The target is an Hpt domain-containing protein from Rhodospirillales.

Target sequence: MSIGKHDDGKDDEREEGGHMARMMAKAEAAVADLAKGYTAWASADVEKCAVHLAAARAAGGDGRTEHARDIHTVAHNIKGQGSSFGYPLMTRLGQSLCQLTRRKSFFSDADLDLAQAHVDAMRLVLAKEIRGDGGELGQKLGDRLEEKVRAALEAG

Starting binder sequence: SEARKKKIEDVMQFLKNLKAYVESELAKAEAMPPGEGVEKLLAYLRSNLRKVRTMMGLVAFMLNRASQ

Predicted complex (target, then binder):
Amino acid sequence: MSIGKHDDGKDDEREEGGHMARMMAKAEAAVADLAKGYTAWASADVEKCAVHLAAARAAGGDGRTEHARDIHTVAHNIKGQGSSFGYPLMTRLGQSLCQLTRRKSFFSDADLDLAQAHVDAMRLVLAKEIRGDGGELGQKLGDRLEEKVRAALEAG
Amino acid sequence: SEARKKKIEDVMQFLKNLKAYVESELAKAEAMPPGEGVEKLLAYLRSNLRKVRTMMGLVAFMLNRASQ
């Protein structure tokens, strides 16, 4: 058990393990830096939903179906992306909005108001940069909106 | 922008190189005799490979957005 010789293999493995850990940390930092752009493009997606909501309200009646489909598509993107960028509350809100807008033949004023509430919630999450599940406030917000969506889907 | 797209592309290339490195180390570990130490090393390397693949997915998405 010589100090120098017994450490050659261990030093190489420790150097290799330390090297991999440093490369992993560098990759994570670089990706995190790039991901700072998430709030900007997520905001653009949320505003697309807002534009379609306004258009749906203006169109009324049967004209709302096209806009609900467009909202659903954007909400699906939000759902698919949020957690990966450290915003699981955005994923949760996106999923809830997806469920609300899925396969609706008619989109009532109440449906539009509920979709608007999702848009407003997502705006807040991005403006305040609420990462993670949003703590107690974020959980209550998600619970409330999801409960209303479930009730709306059961009524329809 | 061209500068942001280049930065994203550079990170992707770094991730590709890192993936190959982790895969090489995993192949070496998979060739080792069974043991608790080897199982811990395999778990570590597999976890890192999963993380790199996840990061590559994120960066690919960002590159697609930057290209539009």
């Amino acid at each position: 058990m010589s100090i120098g010789k017994h450490d050659d293999g261990k030093d190489d493995e420790r150097e290799e393990g330390g090297h991999m850990a440093r490369m992993m940390a560098k990759a994570e930092a670089a990706v995190a830096d790039l991901a700072k752009g998430y709030t900007a493009w997520a905001s653009a997606d949320v505003e697309k939903c807002a534009v379609h909501l306004a258009a749906a309200r203006a169109a009324g009646g049967d004209g709302r179906t096209e806009h609900a489909r467009d909202i659903h598509t954007v909400a699906h993107n939000i759902k698919g992306q949020g957690s990966s960028f450290g915003y699981p509350l955005m994923t949760r809100l996106g999923q809830s909005l997806c469920q609300l807008t899925r396969r609706k033949s008619f989109f009532s004023d109440a449906d539009l108001d509920l979709a608007q509430a999702h848009v407003d919630a997502m705006r807040l999450v991005l403006a305040k940069e609420i990462r993670g599940d949003g703590g107690e406030l974020g959980q209550k917000l998600g619970d409330r909106l999801e409960e209303k969506v479930r009730a709306a889907l059961e009524a329809g | 922008s061209e500068a942001r797209k280049k930065k994203i592309e550079d990170v992707m290339q770094f991730l590709k190189n890192l993936k190959a490195y982790v895969e090489s180390e995993l192949a070496k570990a998979e060739a080792m005799p069974p043991g608790e130490g080897v199982e811990k090393l395999l778990a570590y390397l597999r976890s890192n490979l999963r993380k790199v693949r996840t990061m590559m997915g994120l960066v690919a998405f960002m590159l697609n957005r930057a290209s539009q």

Every structure and outcome below is a computed prediction, and nothing about binding has been measured.

Step 1 applies p.Phe61Trp and p.Arg65Gln to the starting binder, and the modelled interface is about as good as before. Both sites lie in the binder's second helix. Trp61 keeps the contacts with target Gln81 and Phe85, reaches target Trp41 and hydrogen-bonds to target Asn77. Gln65 still meets target Trp41 but loses arginine's salt bridge to target Asp45. These effects may cancel, and the starting design remains the parent sequence.

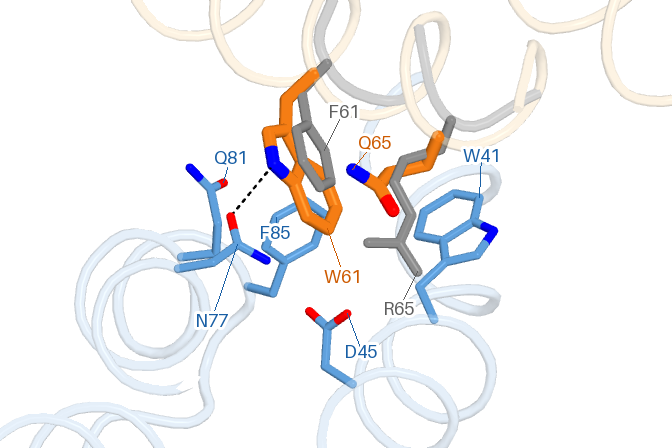
Replacements p.Phe61Trp and p.Arg65Gln, with old side chains in gray, new ones in orange and target Trp41, Asp45, Asn77, Gln81 and Phe85 in blue. In every panel, a dashed line is a polar contact in that particular model; the text follows the consensus of the predictions, so the two can differ.

Step 2 combines p.Leu18Arg and p.Glu25Pro, for a large predicted loss. In the parent sequence, these first-helix residues lie against the target, Leu18 at Met23 and Met24, and Glu25 at Glu16 and Met20. The variant cannot be placed reliably, so its contacts are unknown. A charge among methionines and a helix-breaking proline are both plausible liabilities.

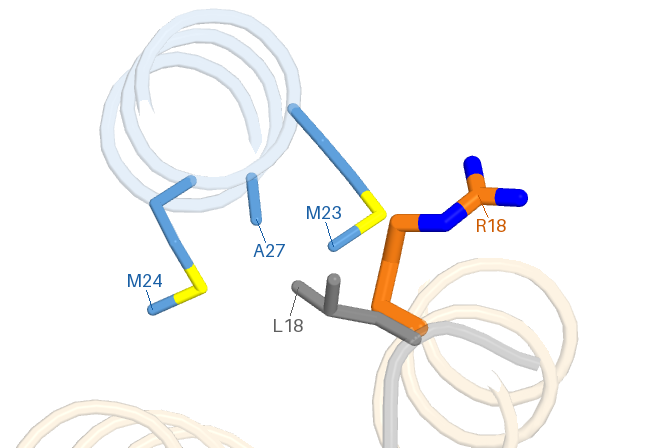
Replacement p.Leu18Arg beside target Met23, Met24 and Ala27.

In step 3, with p.Leu15Ile, p.Val59Trp and p.Arg65Asn, the modelled interface deteriorates. Binder position 15 only grazes target Ala27 and Val31 with either side chain. Trp59 extends from target Val31 to Leu34, but Asn65 gives up target Trp41 and Asp45, and binder Leu58 and Phe61 lose target Phe85. The bulky tryptophan may displace its neighbours, although the missing salt bridge could also matter.

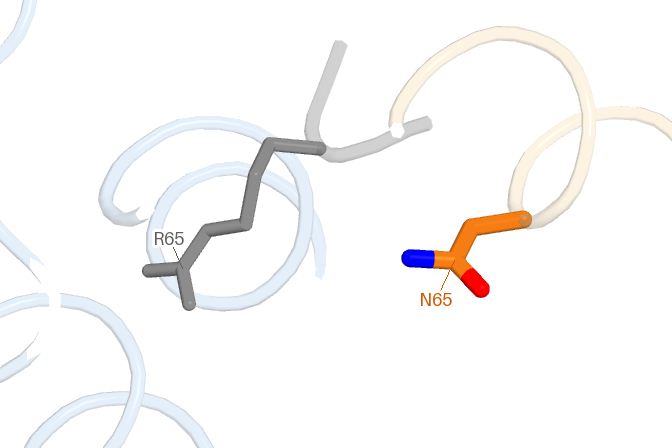
Replacement p.Arg65Asn, with the old binder laid onto the new pose and no target residue near enough to draw.

Step 4 brings p.Thr54Lys, p.Phe61Trp and p.Arg65Lys, and the modelled interface improves. Binder position 54 has no consistent contact before or after. Trp61 adds target Tyr38 and Trp41 to phenylalanine's partners and hydrogen-bonds to target Asn77, while binder Ile8 also reaches Trp41. Lys65 preserves the salt bridge to target Asp45, despite the nearby target Lys48. Comparison with step 1 suggests that tryptophan pays off when this charge pair survives, though Lys54 may contribute. This variant becomes the parent sequence.

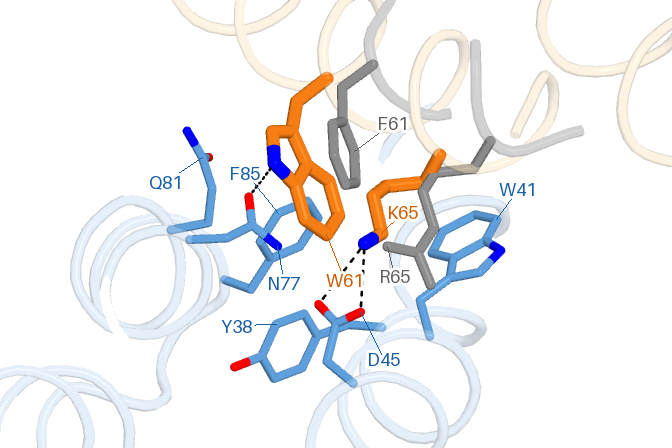
Replacements p.Phe61Trp and p.Arg65Lys among target Tyr38, Trp41, Asp45, Asn77, Gln81 and Phe85.

Step 5 tries p.Leu18Tyr, p.Glu25Arg and p.Leu45Met, and the predicted effect is roughly neutral. Tyr18 keeps target Met23 and Met24 and adds a hydrogen bond to the backbone of target Met20, a residue that Met45 touches just as leucine does. Arg25 turns a like-charge encounter with target Glu16 into a salt bridge. Binder Met55 gains target Met24 as binder Val52 loses it. The contacts do not explain why the new polar bonds bring no benefit, and the parent sequence stays.

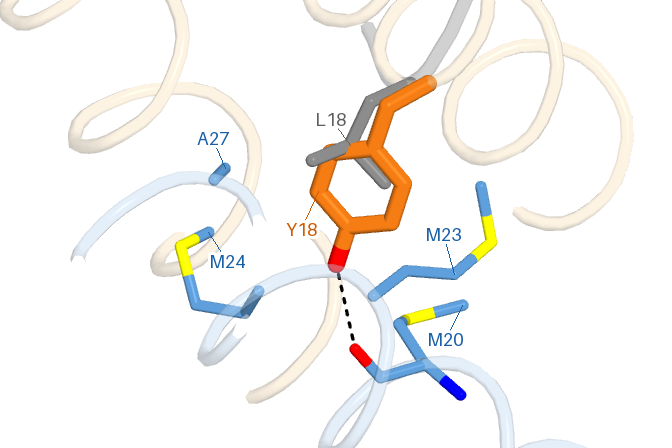
Replacement p.Leu18Tyr with target Met20, Met23, Met24 and Ala27.

Step 6 pairs p.Arg4Leu with p.Ala66Val, giving a predicted gain. Binder Arg4 rests against target Trp41, whereas Leu4 only brushes it and target Leu34. At the other end of the binder, Val66 reaches Trp41, which alanine does not steadily touch. A small branched hydrocarbon may suit this side of the indole ring, but neither replacement is tested alone. Both enter the parent sequence.

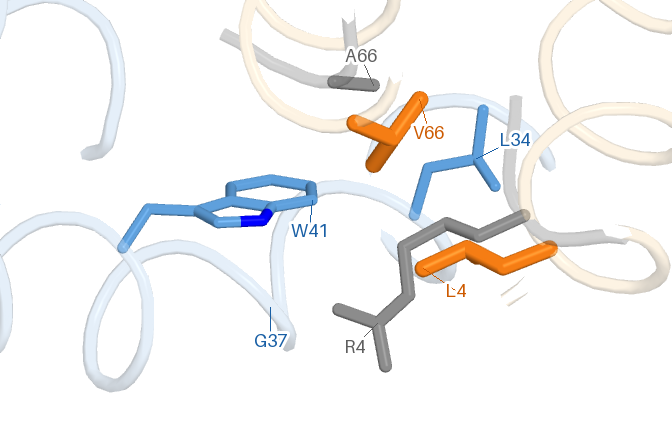
Replacements p.Arg4Leu and p.Ala66Val near target Leu34, Gly37 and Trp41.

With p.Leu58Trp and p.Trp61Gln in step 7, the modelled interaction gets much weaker. Trp58 keeps target Phe85, adds target Val31 and hydrogen-bonds to the backbone of target Ser84. Gln61, however, abandons target Trp41, Gln81 and Phe85 and merely skims Ser84. Binder Val59 and Val66 also lose their partners. A tryptophan at 58 apparently cannot stand in for one at 61.

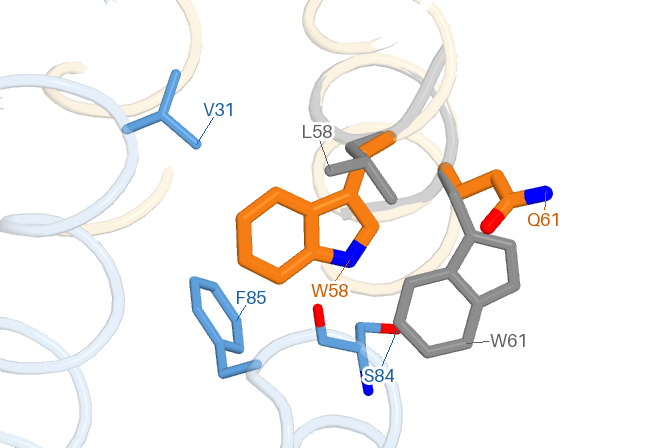
Replacements p.Leu58Trp and p.Trp61Gln with target Val31, Ser84 and Phe85, the old binder laid onto the new pose.

Step 8 introduces p.Phe14Leu, p.Tyr21Arg and p.Lys65Leu, which together are expected to hurt. Leu14 retains target Lys26 and Ala27 but loses Met23. Arg21 forms a salt bridge with target Glu16, yet lacks tyrosine's contacts with target His19 and Met20. Leu65 keeps target Trp41 but cannot pair with Asp45. New contacts from binder Leu4, Leu15 and Trp61 seem insufficient to offset the lost rings and charge.

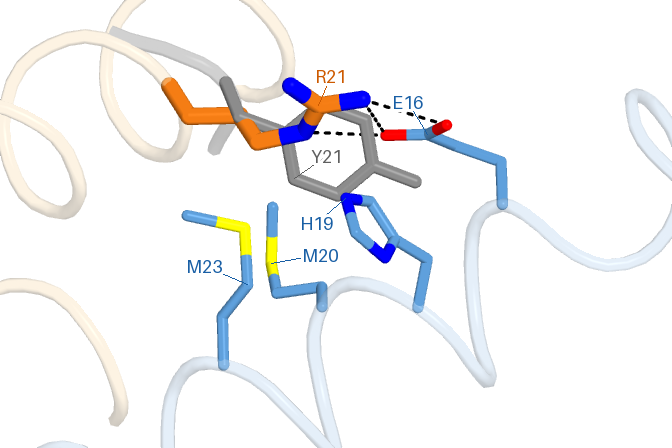
Replacement p.Tyr21Arg beside target Glu16, His19, Met20 and Met23.

For step 9, p.Val11Arg, p.Asn48Glu and p.Val66Met, the predicted effect is strongly negative. Arg11 keeps target Ala30 and Leu34 and adds a salt bridge to Asp33, while Glu48 spreads from target Met24 to Met20. Met66 hardly reaches target Trp41, binder Trp61 loses that ring as Leu4 gains it, and binder Lys7 leaves target Leu34. Placing charges against nonpolar surface may cost more than the salt bridge returns.

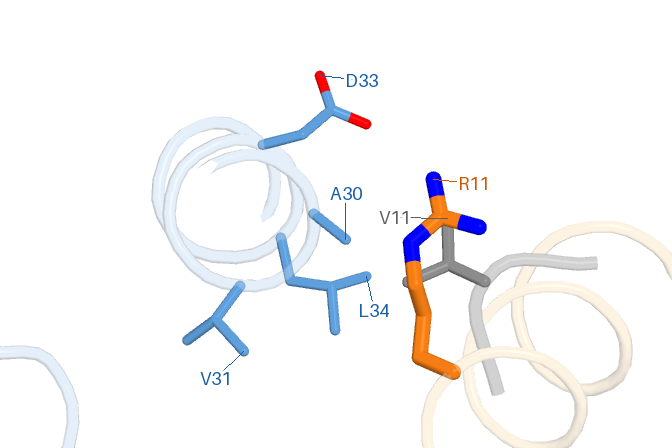
Replacement p.Val11Arg with target Ala30, Val31, Asp33 and Leu34.

Step 10 makes p.Leu15Tyr, p.Asn48Asp and p.Leu58Phe, and the modelled interface deteriorates sharply. In the parent sequence, Leu15 lies just within reach of target Ala27 and Val31, Asn48 meets target Met24, and Leu58 meets target Ser84 and Phe85. No dependable arrangement emerges for the variant, so crowding by the rings and an unwelcome charge near Met24 remain conjectures.

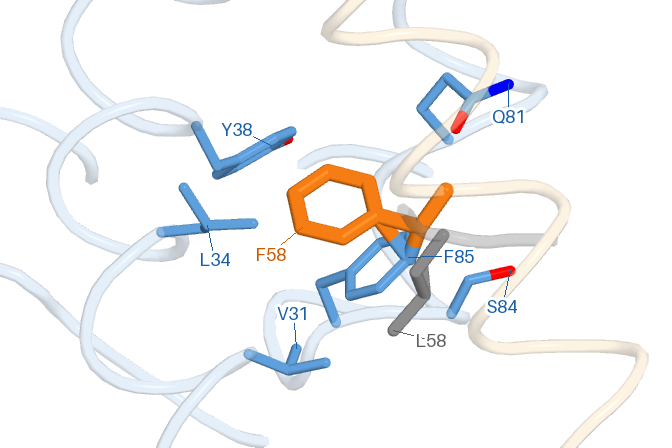
Replacement p.Leu58Phe among target Val31, Leu34, Tyr38, Gln81, Ser84 and Phe85.

Step 11 carries p.Asn48Val, p.Val59Phe and p.Trp61Leu, and the predicted loss is large. The complex is again too uncertain to read contacts from. The replacements alter the partners of target Met24 and Val31 and remove the indole lying against target Trp41, Gln81 and Phe85. Losing that ring is a reasonable suspect, as in step 7, but is not isolated.

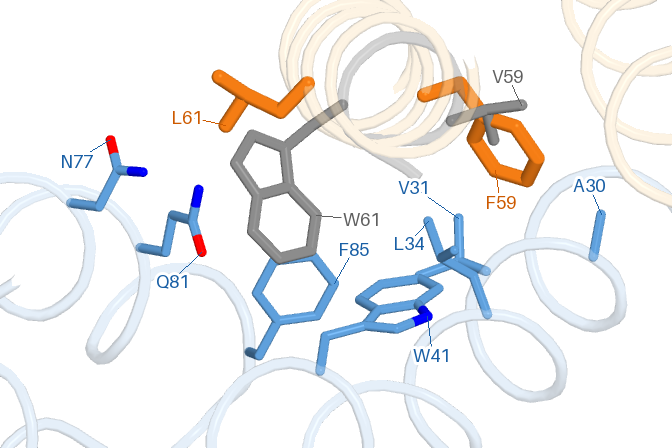
Replacements p.Trp61Leu and p.Val59Phe with target residues including Val31, Leu34, Trp41 and Phe85.

In step 12, p.Leu18Tyr, p.Met62Tyr and p.Lys65Tyr are expected to hurt considerably. Tyr18 adds target Met20, as in the neutral step 5, which points suspicion toward the other two. Tyr62 keeps target Leu34 and Trp41 but loses methionine's contacts with Ala35 and Phe85. Tyr65 forfeits the salt bridge to target Asp45, and binder Val52, Val59 and Val66 lose contacts too. Rigid rings may fit this end of the helix less well than flexible chains.

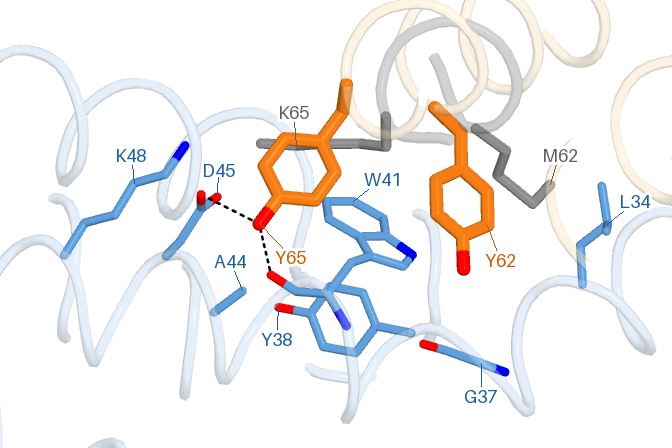
Replacements p.Met62Tyr and p.Lys65Tyr near target residues including Leu34, Tyr38, Trp41, Asp45 and Lys48.

Step 13 tests p.Leu4Ile, p.Leu18Val and p.Val59Gly, and the modelled interaction gets weaker. Binder position 4 goes from marginal contact to none that persists. Val18 holds target Met23 but no longer reaches Met24, Gly59 has no side chain to offer target Val31, and binder Leu45 loses target Met20. Reduced nonpolar coverage is a likely cause, and glycine may also loosen the helix.

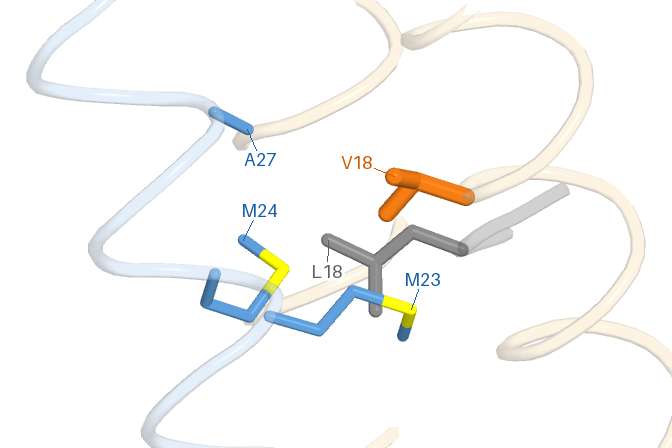
Replacement p.Leu18Val beside target Met23, Met24 and Ala27.

Step 14 groups p.Leu18Phe, p.Lys51Tyr and p.Leu58Glu, with a negative predicted effect. Phe18 adds target Met20 and Ala27, and Tyr51 keeps target Met24 while hydrogen-bonding to Glu28. However, binder Leu45 and Val52 lose target Met20 and Met24 respectively, perhaps displaced by the rings. Glu58 loses target Ser84 and sets a carboxylate against target Phe85, probably a poor chemical match.

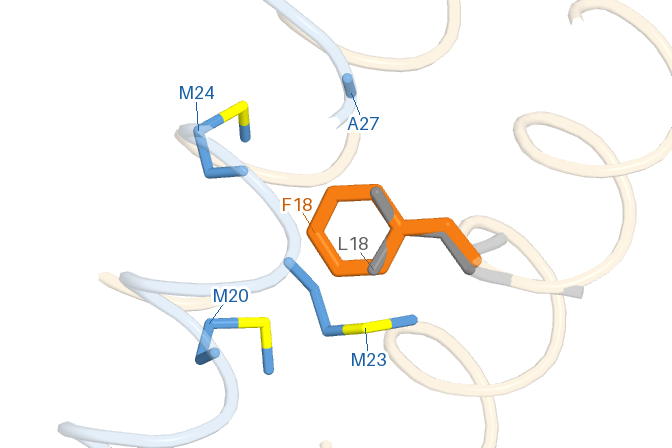
Replacement p.Leu18Phe with target Met20, Met23, Met24 and Ala27.

Under p.Lys7Trp, p.Asn48Phe and p.Met62Phe in step 15, the modelled interface deteriorates greatly. Trp7 loses lysine's salt bridge to target Asp33 and its contact with Leu34, and only grazes target Ala30. Phe48 adds target Met20, and Phe62 exchanges target Ala35 for Gly37 and Tyr38. Along the binder's first helix, Val11, Leu18 and Glu25 all shed contacts, suggesting that bulk on the second helix may lift the first away.

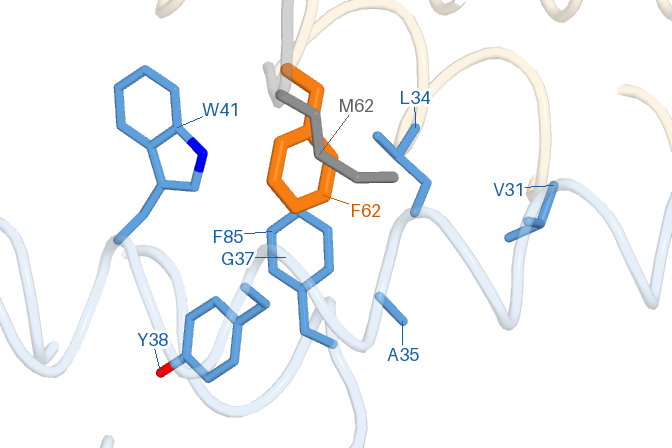
Replacement p.Met62Phe among target residues including Leu34, Ala35, Gly37, Tyr38, Trp41 and Phe85.

Step 16 combines p.Lys51Arg, p.Met55Val and p.Leu58Met, and the modelled interaction gets much stronger. Arg51 keeps target Met24 and adds a salt bridge to Glu28. Val55 retains target Val31 while withdrawing from Ala27 and Glu28, possibly making room for the arginine. Met58 holds target Ser84 and Phe85 and also reaches Val31. Binder Asn48, Lys54 and Trp61 gain contact with target Met20, Ser84 and Asn77 respectively. The credit belongs to the set, and all three replacements join the parent sequence.

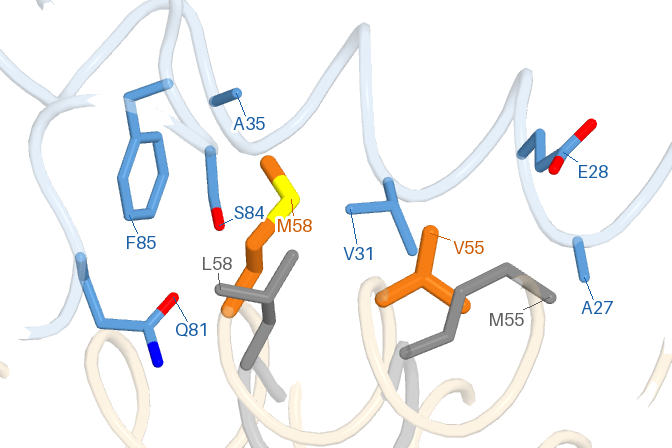
Replacements p.Leu58Met and p.Met55Val with target residues including Ala27, Glu28, Val31, Ser84 and Phe85.

Step 17 applies p.Leu18Val and p.Trp61Tyr, for a predicted loss. Val18 again falls short of target Met24. Tyr61 touches the same target residues as tryptophan but lacks its hydrogen bond to target Asn77, and binder Lys65 loses its own bond to that residue. Either deficit could outweigh the contacts gained by binder Leu15 and Tyr44. The parent sequence is unchanged.

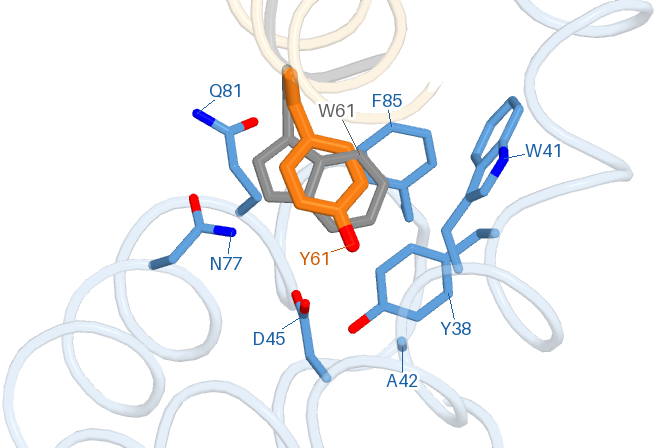
Replacement p.Trp61Tyr among target residues including Tyr38, Trp41, Asn77, Gln81 and Phe85.

The highest-ranked variant is that of step 16, with a confidently modelled interface and a large predicted gain over the start. It carries p.Arg4Leu, p.Lys51Arg, p.Thr54Lys, p.Met55Val, p.Leu58Met, p.Phe61Trp, p.Arg65Lys and p.Ala66Val.

Final binder sequence: SEALKKKIEDVMQFLKNLKAYVESELAKAEAMPPGEGVEKLLAYLRSNLRRVRKVMGMVAWMLNKVSQ

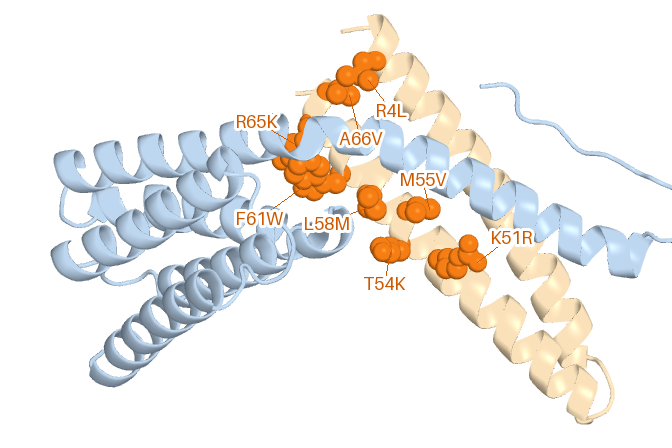
The whole final complex, with the target in pale blue, the binder in pale orange and side chains that differ from the start as orange spheres.

Because replacements always come in groups, preferences at single positions are inferences. The predictions favor two helices covering a long, mostly nonpolar strip of the target. Around target Met20, Met23 and Met24, they favor binder rings at 14 and 21 and leucine at 18, supported by Val22, Leu45, Asn48 and Val52. Around target Val31 and Leu34, they favor compact aliphatic residues, namely binder Ile8, Val11, Val55 and Val59, with flexible methionines at 58 and 62 extending to target Phe85. At the target's aromatic patch of Tyr38, Trp41 and Phe85, they favor binder Trp61, which offers both a broad ring and a hydrogen bond to target Asn77, with binder Val66 alongside.

The predictions also favor positive binder residues at 7, 51 and 65, facing target Asp33, Glu28 and Asp45 respectively. They disfavor variants with rings at binder positions 58, 59 or 62, smaller side chains at 18, 59 or 61, replacements of Asn48, proline or glycine within the helices, or new charges against the nonpolar strip. Added contacts tend to accompany a predicted gain only when the surrounding fit is preserved.